The binder covers a surface made of loops on its target, a bacterial low-complexity protein. Methionine, valine, tyrosine, isoleucine and leucine side chains give this surface nonpolar patches, which lie among acidic residues, uncharged polar ones and an arginine.

Target sequence: MILRQLVTFLLAITFYFSALPAQAATKYAPPLSFSNAQLSGQDFSGQTLPAAEFSNANLFETNFANANLRGAVMSASIMNKANLHAADLTYAMVDQANLTDADLSDAVLVESILLRSIFENTNIAGADFTDALLDGGQIRELCQIASGVNSQTGVSTRESLGCR

Starting minibinder, 67 residues: MIKIFATLEEAEEFIKNFDRAYVFRLLNGNYIVVYKDGDDSNEEVDEIVSKVKKRYGSPVAVIDNSQ

Modelled complex:
Amino acid sequence: MILRQLVTFLLAITFYFSALPAQAATKYAPPLSFSNAQLSGQDFSGQTLPAAEFSNANLFETNFANANLRGAVMSASIMNKANLHAADLTYAMVDQANLTDADLSDAVLVESILLRSIFENTNIAGADFTDALLDGGQIRELCQIASGVNSQTGVSTRESLGCR
Amino acid sequence: MIKIFATLEEAEEFIKNFDRAYVFRLLNGNYIVVYKDGDDSNEEVDEIVSKVKKRYGSPVAVIDNSQ
Repeated sequence: MILRQLVTFLLAITFYFSALPAQAATKYAPPLSFSNAQLSGQDFSGQTLPAAEFSNANLFETNFANANLRGAVMSASIMNKANLHAADLTYAMVDQANLTDADLSDAVLVESILLRSIFENTNIAGADFTDALLDGGQIRELCQIASGVNSQTGVSTRESLGCR
Repeated sequence: MIKIFATLEEAEEFIKNFDRAYVFRLLNGNYIVVYKDGDDSNEEVDEIVSKVKKRYGSPVAVIDNSQ
């Protein structure tokens, strides 16, 4: 049986989960899963989504500005033109993701996994990559455009990448 | 690299295809598999496993035939 979680996320932003009552959602409930979901253009800005799963999701032009995505699983997601401005992605798995034209400005990517992700034309000004897992090619590419200081952590983007 | 499964059975069947693979249970009841494929180095897999273990604790299934 294939479980479909098509539109429940809009109504579950603060109060609605598919079959769960609101009180179950305020207890230690399992994190949300949007695996393989089509979420293009959705607005998650300011949402609290720790450990939420977006693996293989279509997140084209999705708005995550100021979202709490600590420990989120976004492996192999399409995030072209996504807005991740000032999102907290600490411990997030953002490997194999397409971040082309995405906005990561002021994002916190501390201890994240970013291997095999595409950063073409990605805005990283003020992003904090401290202890993020990137390969040497990715670091060289990002260091060409790294600038700014993260407003939440106070860490320089260049310093967080180990740029020369 | 990393793949997500809804059941432990699916994850355990998947890892049989690899010499190095680790299954972790996510808080939502799904399973994350960290595995070494032809494009991955042992060092990259070790680093991924270290980060994932720090988050989710010990793996619930392991294949490691690299030793």

All structures and binding effects described here are computed predictions, not laboratory measurements. Edits are always to the binder, and each mutant is compared with the parent, the best design up to that point.

## Mutant 1: strands and loops

When you put L26->F, L27->E, I32->W and D39->G into the binder, predicted affinity falls sharply. The mutant cannot be placed reliably on the target, so its contacts are unknown. In the parent, I32 on strand 3 rests against target M93, while the other edited residues make little or no contact. Tryptophan may be too bulky there, but its effect is not isolated.

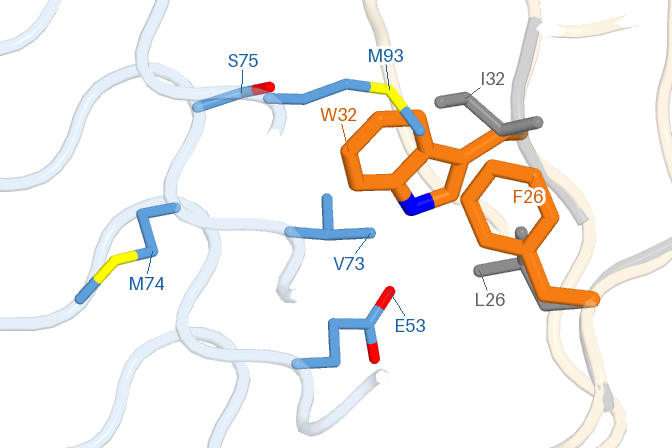
I32->W and L26->F laid onto the parent's pose near target E53, V73 and M93, with old side chains gray, new ones orange and target residues blue. These views use one predicted model apiece and draw its polar contacts as dashes; the discussion ignores those that don't recur across predictions.

## Mutant 2: position 2

Adding I2->Q to the binder should make binding much weaker. The parent's I2, on strand 1, lies against target M93 and D95, and with glutamine no dependable bound arrangement emerges. A polar amide is probably a poor substitute for a hydrocarbon beside the methionine.

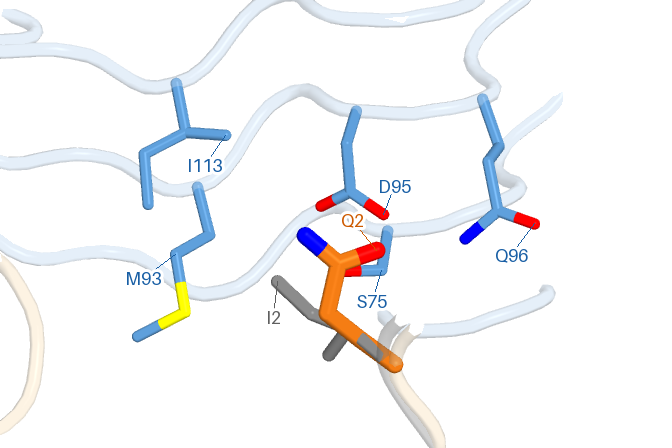
I2->Q laid onto the parent's pose, with target M93, D95, Q96 and I113.

## Mutant 3: tyrosine at 32

As long as I32->Y is included, the binder is expected to underperform the parent. Tyrosine gives up target M93 for a hydrogen bond to target D95, and the binder shifts. Binder I2 gains a backbone hydrogen bond to target Q96 but leaves M93, and binder M1 loses target Q96 and L115. The large ring seems to push strand 1 out of place.

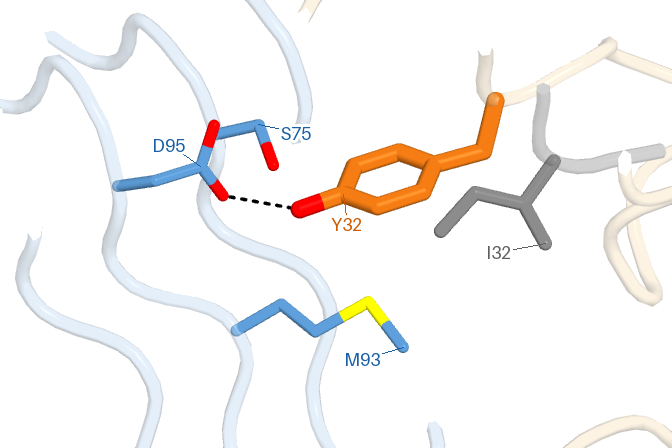
I32->Y with target S75, M93 and D95.

## Mutant 4: valine at 32

In the model, I32->V renders the binder far stickier toward the target. Valine keeps the contact with target M93. Binder I2 gains target I113 and a backbone hydrogen bond to target Q96, while binder I4 loses target E53. A smaller nonpolar side chain plausibly lets strand 1 settle without sacrificing M93. This mutant becomes the parent.

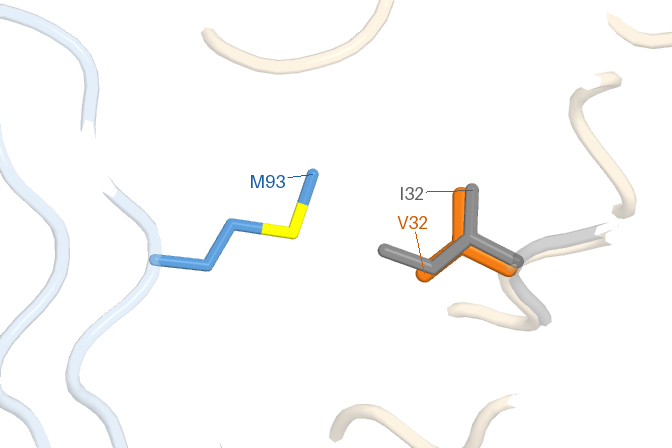
I32->V beside target M93.

## Mutant 5: strands and helix 2

For binding to the target, M1->I, L26->I, I48->T and Y56->P together are predicted to be harmful. Binder residue 1 keeps target L115 but loses Q96 and R116, and T48 only grazes target I113 and L115, where isoleucine packed. Residue 56 moves from target M93 to Y91, binder V52 also loses M93, and residue 26 changes little. Lost packing probably outweighs the new contacts made by binder K51 and R55.

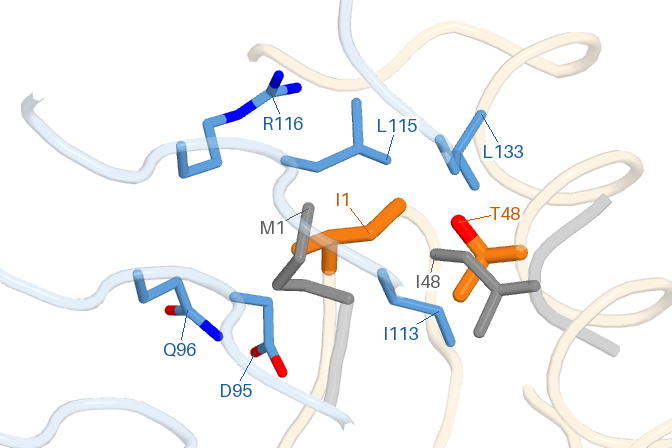
M1->I and I48->T with target Q96, I113, L115 and R116.

## Mutant 6: position 55

When you put R55->Q into the binder, predicted affinity holds. This helix 2 residue loses target G71 but still leans on target Y91, which suggests that its positive charge matters little. The parent is unchanged.

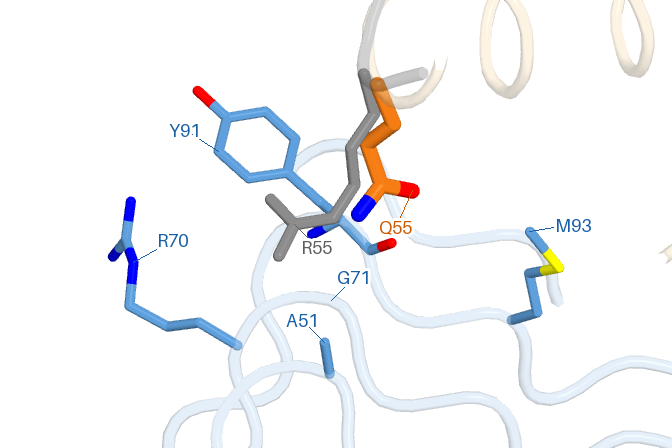
R55->Q with target R70, G71 and Y91.

## Mutant 7: position 4

Adding I4->V to the binder should make binding tighter. On strand 1, the parent's isoleucine meets target S55 and V73, whereas valine meets only S55. The contacts do not explain the gain, though a shorter side chain may fit more easily. V4 is carried forward.

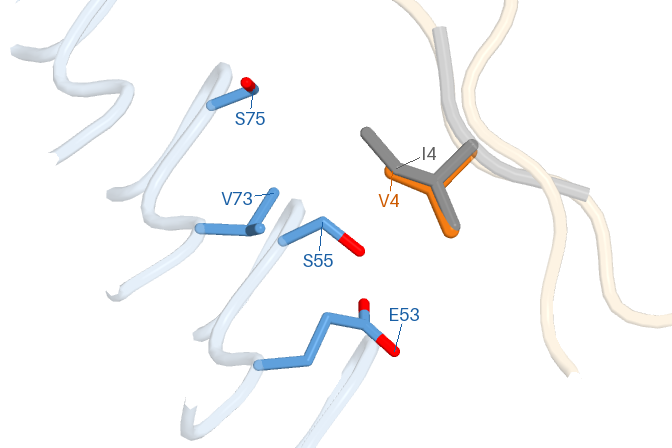
I4->V with target E53, S55, V73 and S75.

## Mutant 8: positions 26, 28, 30 and 44

With L26->A, N28->T, N30->K and E44->V included, the binder is expected to bind less well than the parent. The parent's N28 and N30 both hydrogen-bond to target E53. Here T28 merely touches it, while K30 forms a salt bridge to it and hydrogen bonds to target S33 and S35. Meanwhile A26 loses target V73, V44 hardly reaches target L115, and binder I48 leaves target I113. The new polar contacts apparently cannot cover these losses.

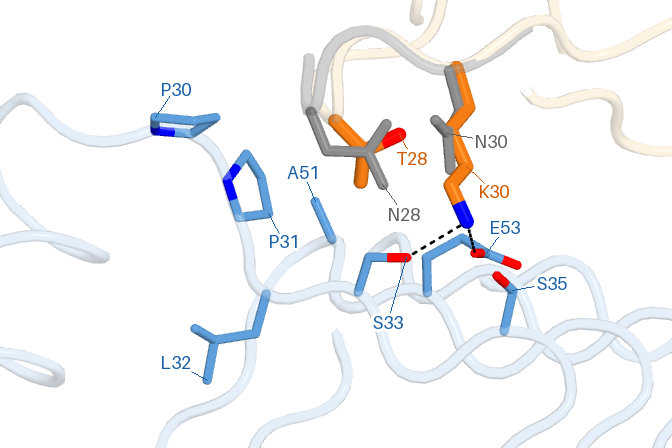
N28->T and N30->K with target P31, S33, S35 and E53.

## Mutant 9: positions 2, 26, 44 and 56

As modelled, I2->L, L26->M, E44->V and Y56->L render the binder far less sticky toward the target. No trustworthy complex results. In the parent, I2 and Y56 both contact target M93, L26 contacts target V73, and E44 contacts target L115. The replacements are all nonpolar, so shape may matter as well as hydrophobicity, though no single edit can be blamed.

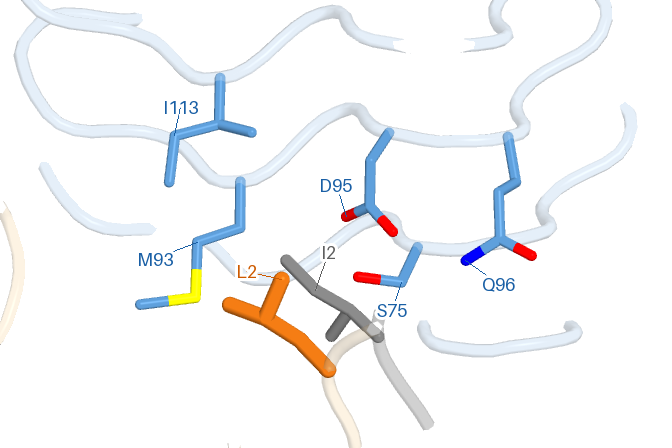
I2->L with target M93, D95, Q96 and I113.

## Mutant 10: leucine at 40

For binding to the target, D40->L is predicted to be detrimental. The loop aspartate forms a salt bridge with target R116, whereas leucine only brushes target L115 and R116. Binder D39 takes over the bridge, but binder E44 and I48 lose target L115 and I113 respectively, so the cost may lie partly in looser helix 2 packing.

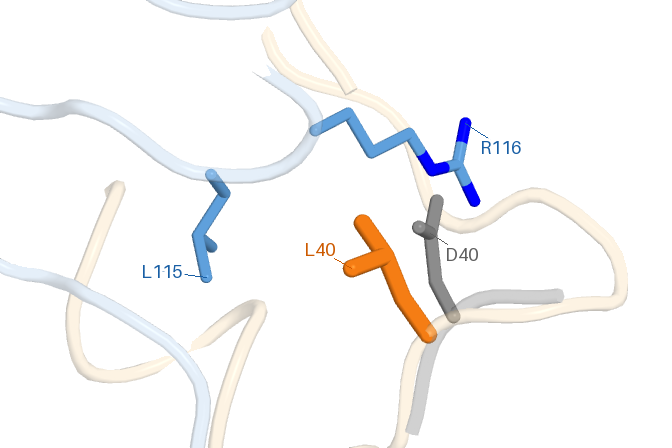
D40->L with target L115 and R116.

## Mutant 11: position 28 and helix 2

When you put N28->L, E44->R, E47->G and I48->E into the binder, computed affinity drops steeply. The mutant's placement is too uncertain to give contacts. Leucine cannot reproduce the hydrogen bond from N28 to target E53, glycine has no side chain to offer target L133, and E48 puts a charge where isoleucine met target I113 and L115. Any of these could contribute.

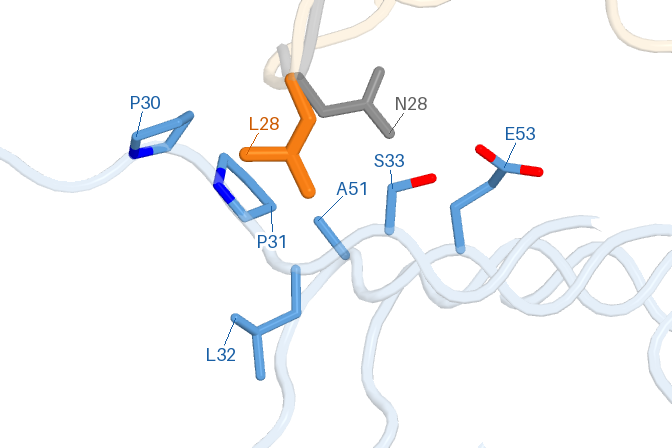
N28->L laid onto the parent's pose, with target P31, S33 and E53.

## Mutant 12: loops and position 55

Adding N28->T, D40->L, R55->L and S58->E to the binder should strengthen binding. T28 keeps target P31 and the hydrogen bond to target E53, and also reaches target S33. L55 stays against target Y91, L40 gives up the salt bridge to target R116, and residue 58 still has no lasting contact. Since D40->L alone is unfavorable, the gain likely comes from the other edits, perhaps through a snugger threonine or a nonpolar partner for the tyrosine ring. All four pass into the parent.

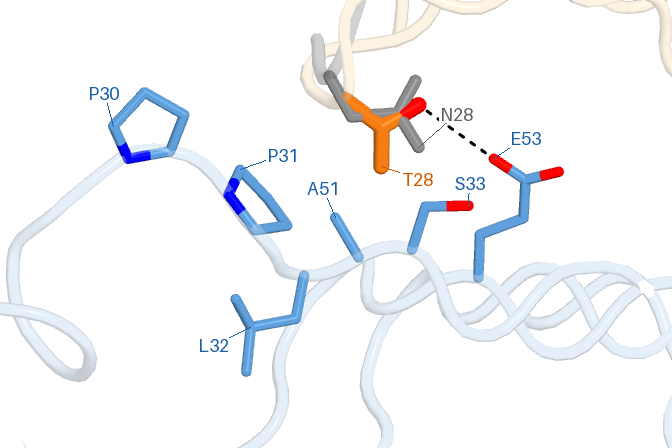
N28->T with target P31, S33 and E53.

## Mutant 13: glutamate at 32

As long as V32->E is included, the binder is predicted to trail the parent. Glutamate still touches target M93, but binder I2 trades target I113 for S75. A longer, charged side chain beside methionine is probably costly, in keeping with a preference for something small and nonpolar here.

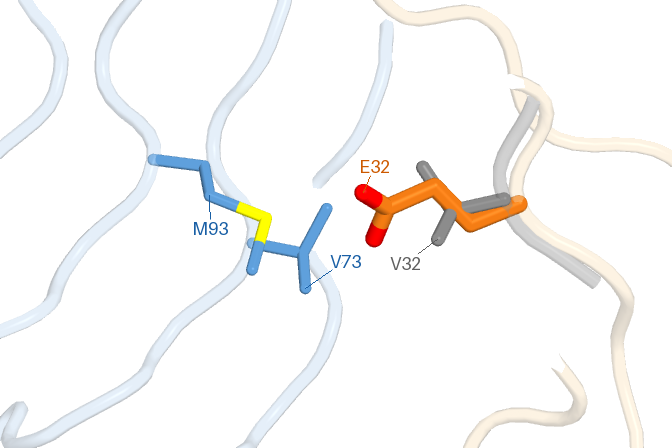
V32->E with target V73 and M93.

## Mutant 14: proline at 40

In the prediction, L40->P leaves the binder less sticky toward the target. Neither side chain makes much contact itself. However, binder D37 loses its salt bridge to target R116 and binder M1 loses target D95, even as binder E44 picks up target L115 and R116. Proline's rigid backbone may reshape the loop.

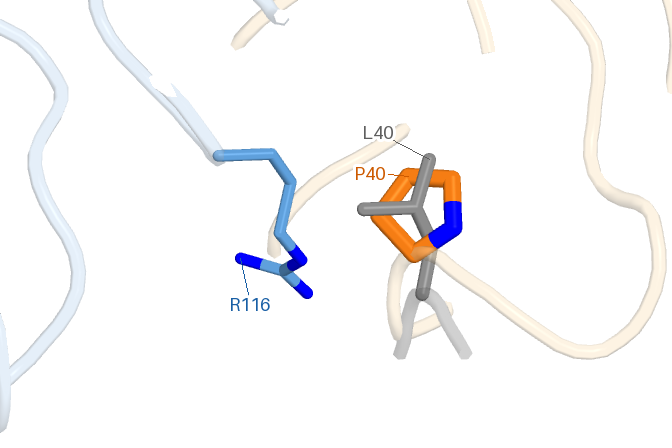
L40->P near target R116, with the parent laid onto the mutant's pose.

## Mutant 15: along helix 2

For binding to the target, E47->R, I48->T, K51->G and L55->F together are predicted to be inconsequential. R47 keeps target L133, and residue 48 switches from target L115 to I113. G51 loses target I113 and the hydrogen bond to the backbone of target D131, while F55 spreads over target A51, R70, G71 and Y91. Gains and losses may cancel, and the parent stays.

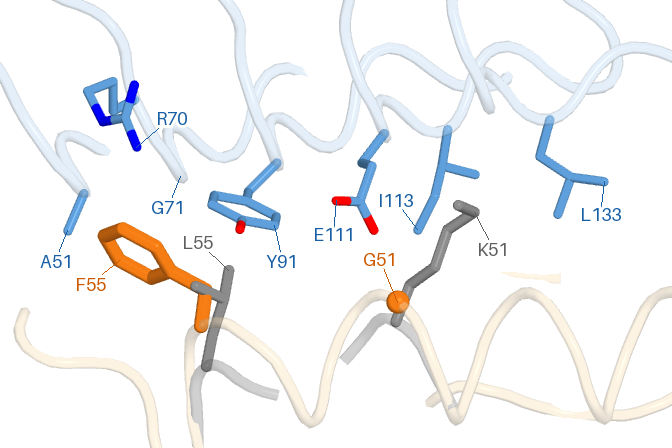
L55->F and K51->G with target A51, R70, G71, Y91 and I113.

## Mutant 16: position 1

When you put M1->Q into the binder, predicted affinity falls a long way. Methionine, at the start of strand 1, lies across target D95, Q96 and R116. Glutamine hydrogen-bonds to Q96 but loses the other two. Broad packing by a flexible nonpolar side chain seems worth more here than the hydrogen bond.

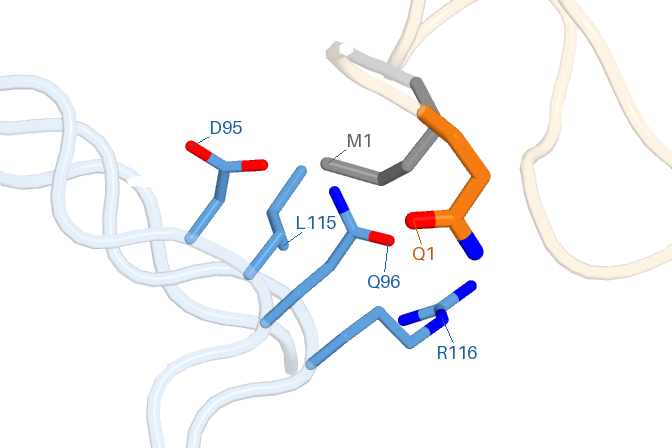
M1->Q with target D95, Q96, L115 and R116.

## Mutant 17: positions 1, 4, 30 and 39

Adding M1->V, V4->H, N30->D and D39->Q to the binder should weaken binding greatly. V1 retains only target R116. D30 replaces a hydrogen bond to target E53 with a nearby like charge, and binder T28 loses its own bond to E53. H4 reaches E53 and Q39 hydrogen-bonds to R116, but repulsion and lost packing probably dominate, in unknown shares.

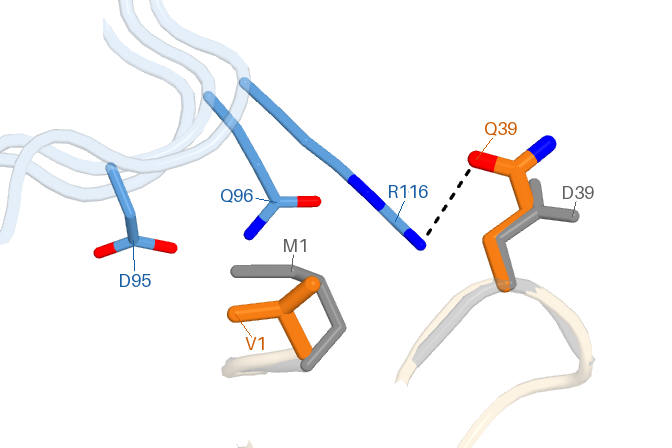
M1->V and D39->Q near target D95, Q96 and R116, with the parent laid onto the mutant's pose.

## Mutant 18: position 54

With K54->R included, the binder is expected to track the parent closely. Either side chain reaches from helix 2 to form a salt bridge with target E111, so the two positive residues appear interchangeable. K54 stays.

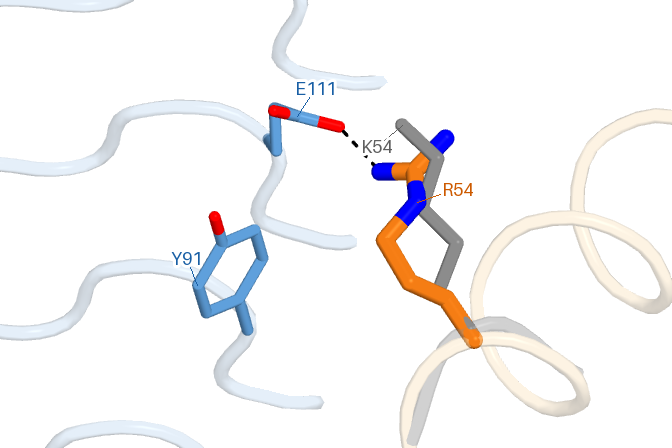
K54->R with target Y91 and E111.

## What the target wants

The best design overall is mutant 12, which is predicted to bind far better than the start. It carries I4->V, N28->T, I32->V, D40->L, R55->L and S58->E.

Final sequence: MIKVFATLEEAEEFIKNFDRAYVFRLLTGNYVVVYKDGDLSNEEVDEIVSKVKKLYGEPVAVIDNSQ

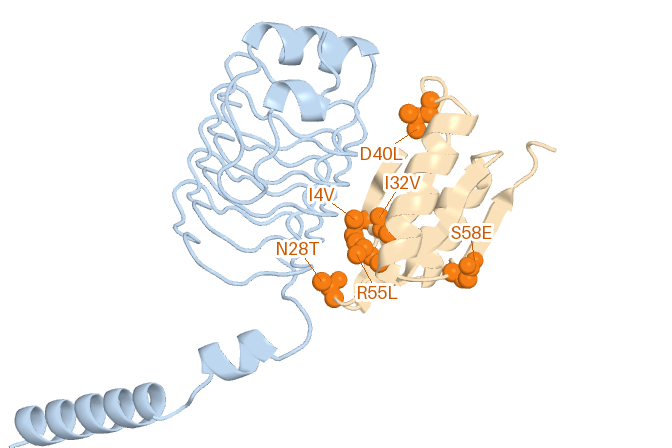
The whole final complex, with the target pale blue, the binder pale orange and side chains that differ from the start as orange spheres.

The predictions favor a closely fitted nonpolar center around target M93. That means a small valine at binder position 32, isoleucine at 2, and methionine at 1 stretching across target D95, Q96 and R116. Valine is preferred to isoleucine at position 4. Binder V52 and Y56 also cover M93, and L26 and I48 meet target V73 and L115, although none of these is tested alone.

Around that center, the favored design offers target E53 neutral hydrogen-bond donors at binder positions 28 and 30, and target E111 a positive residue at 54. Position 55 appears to accept varied side chains that reach target Y91. An acidic residue in the binder's 37 to 40 loop pairs with target R116, and L40 is no improvement on its own.

The predictions argue against glutamine at binder positions 1 or 2, a large ring or negative charge at 32, and proline at 40. Less certainly, they also disfavor an acid next to target E53. New hydrogen bonds generally do not repay the loss of central packing.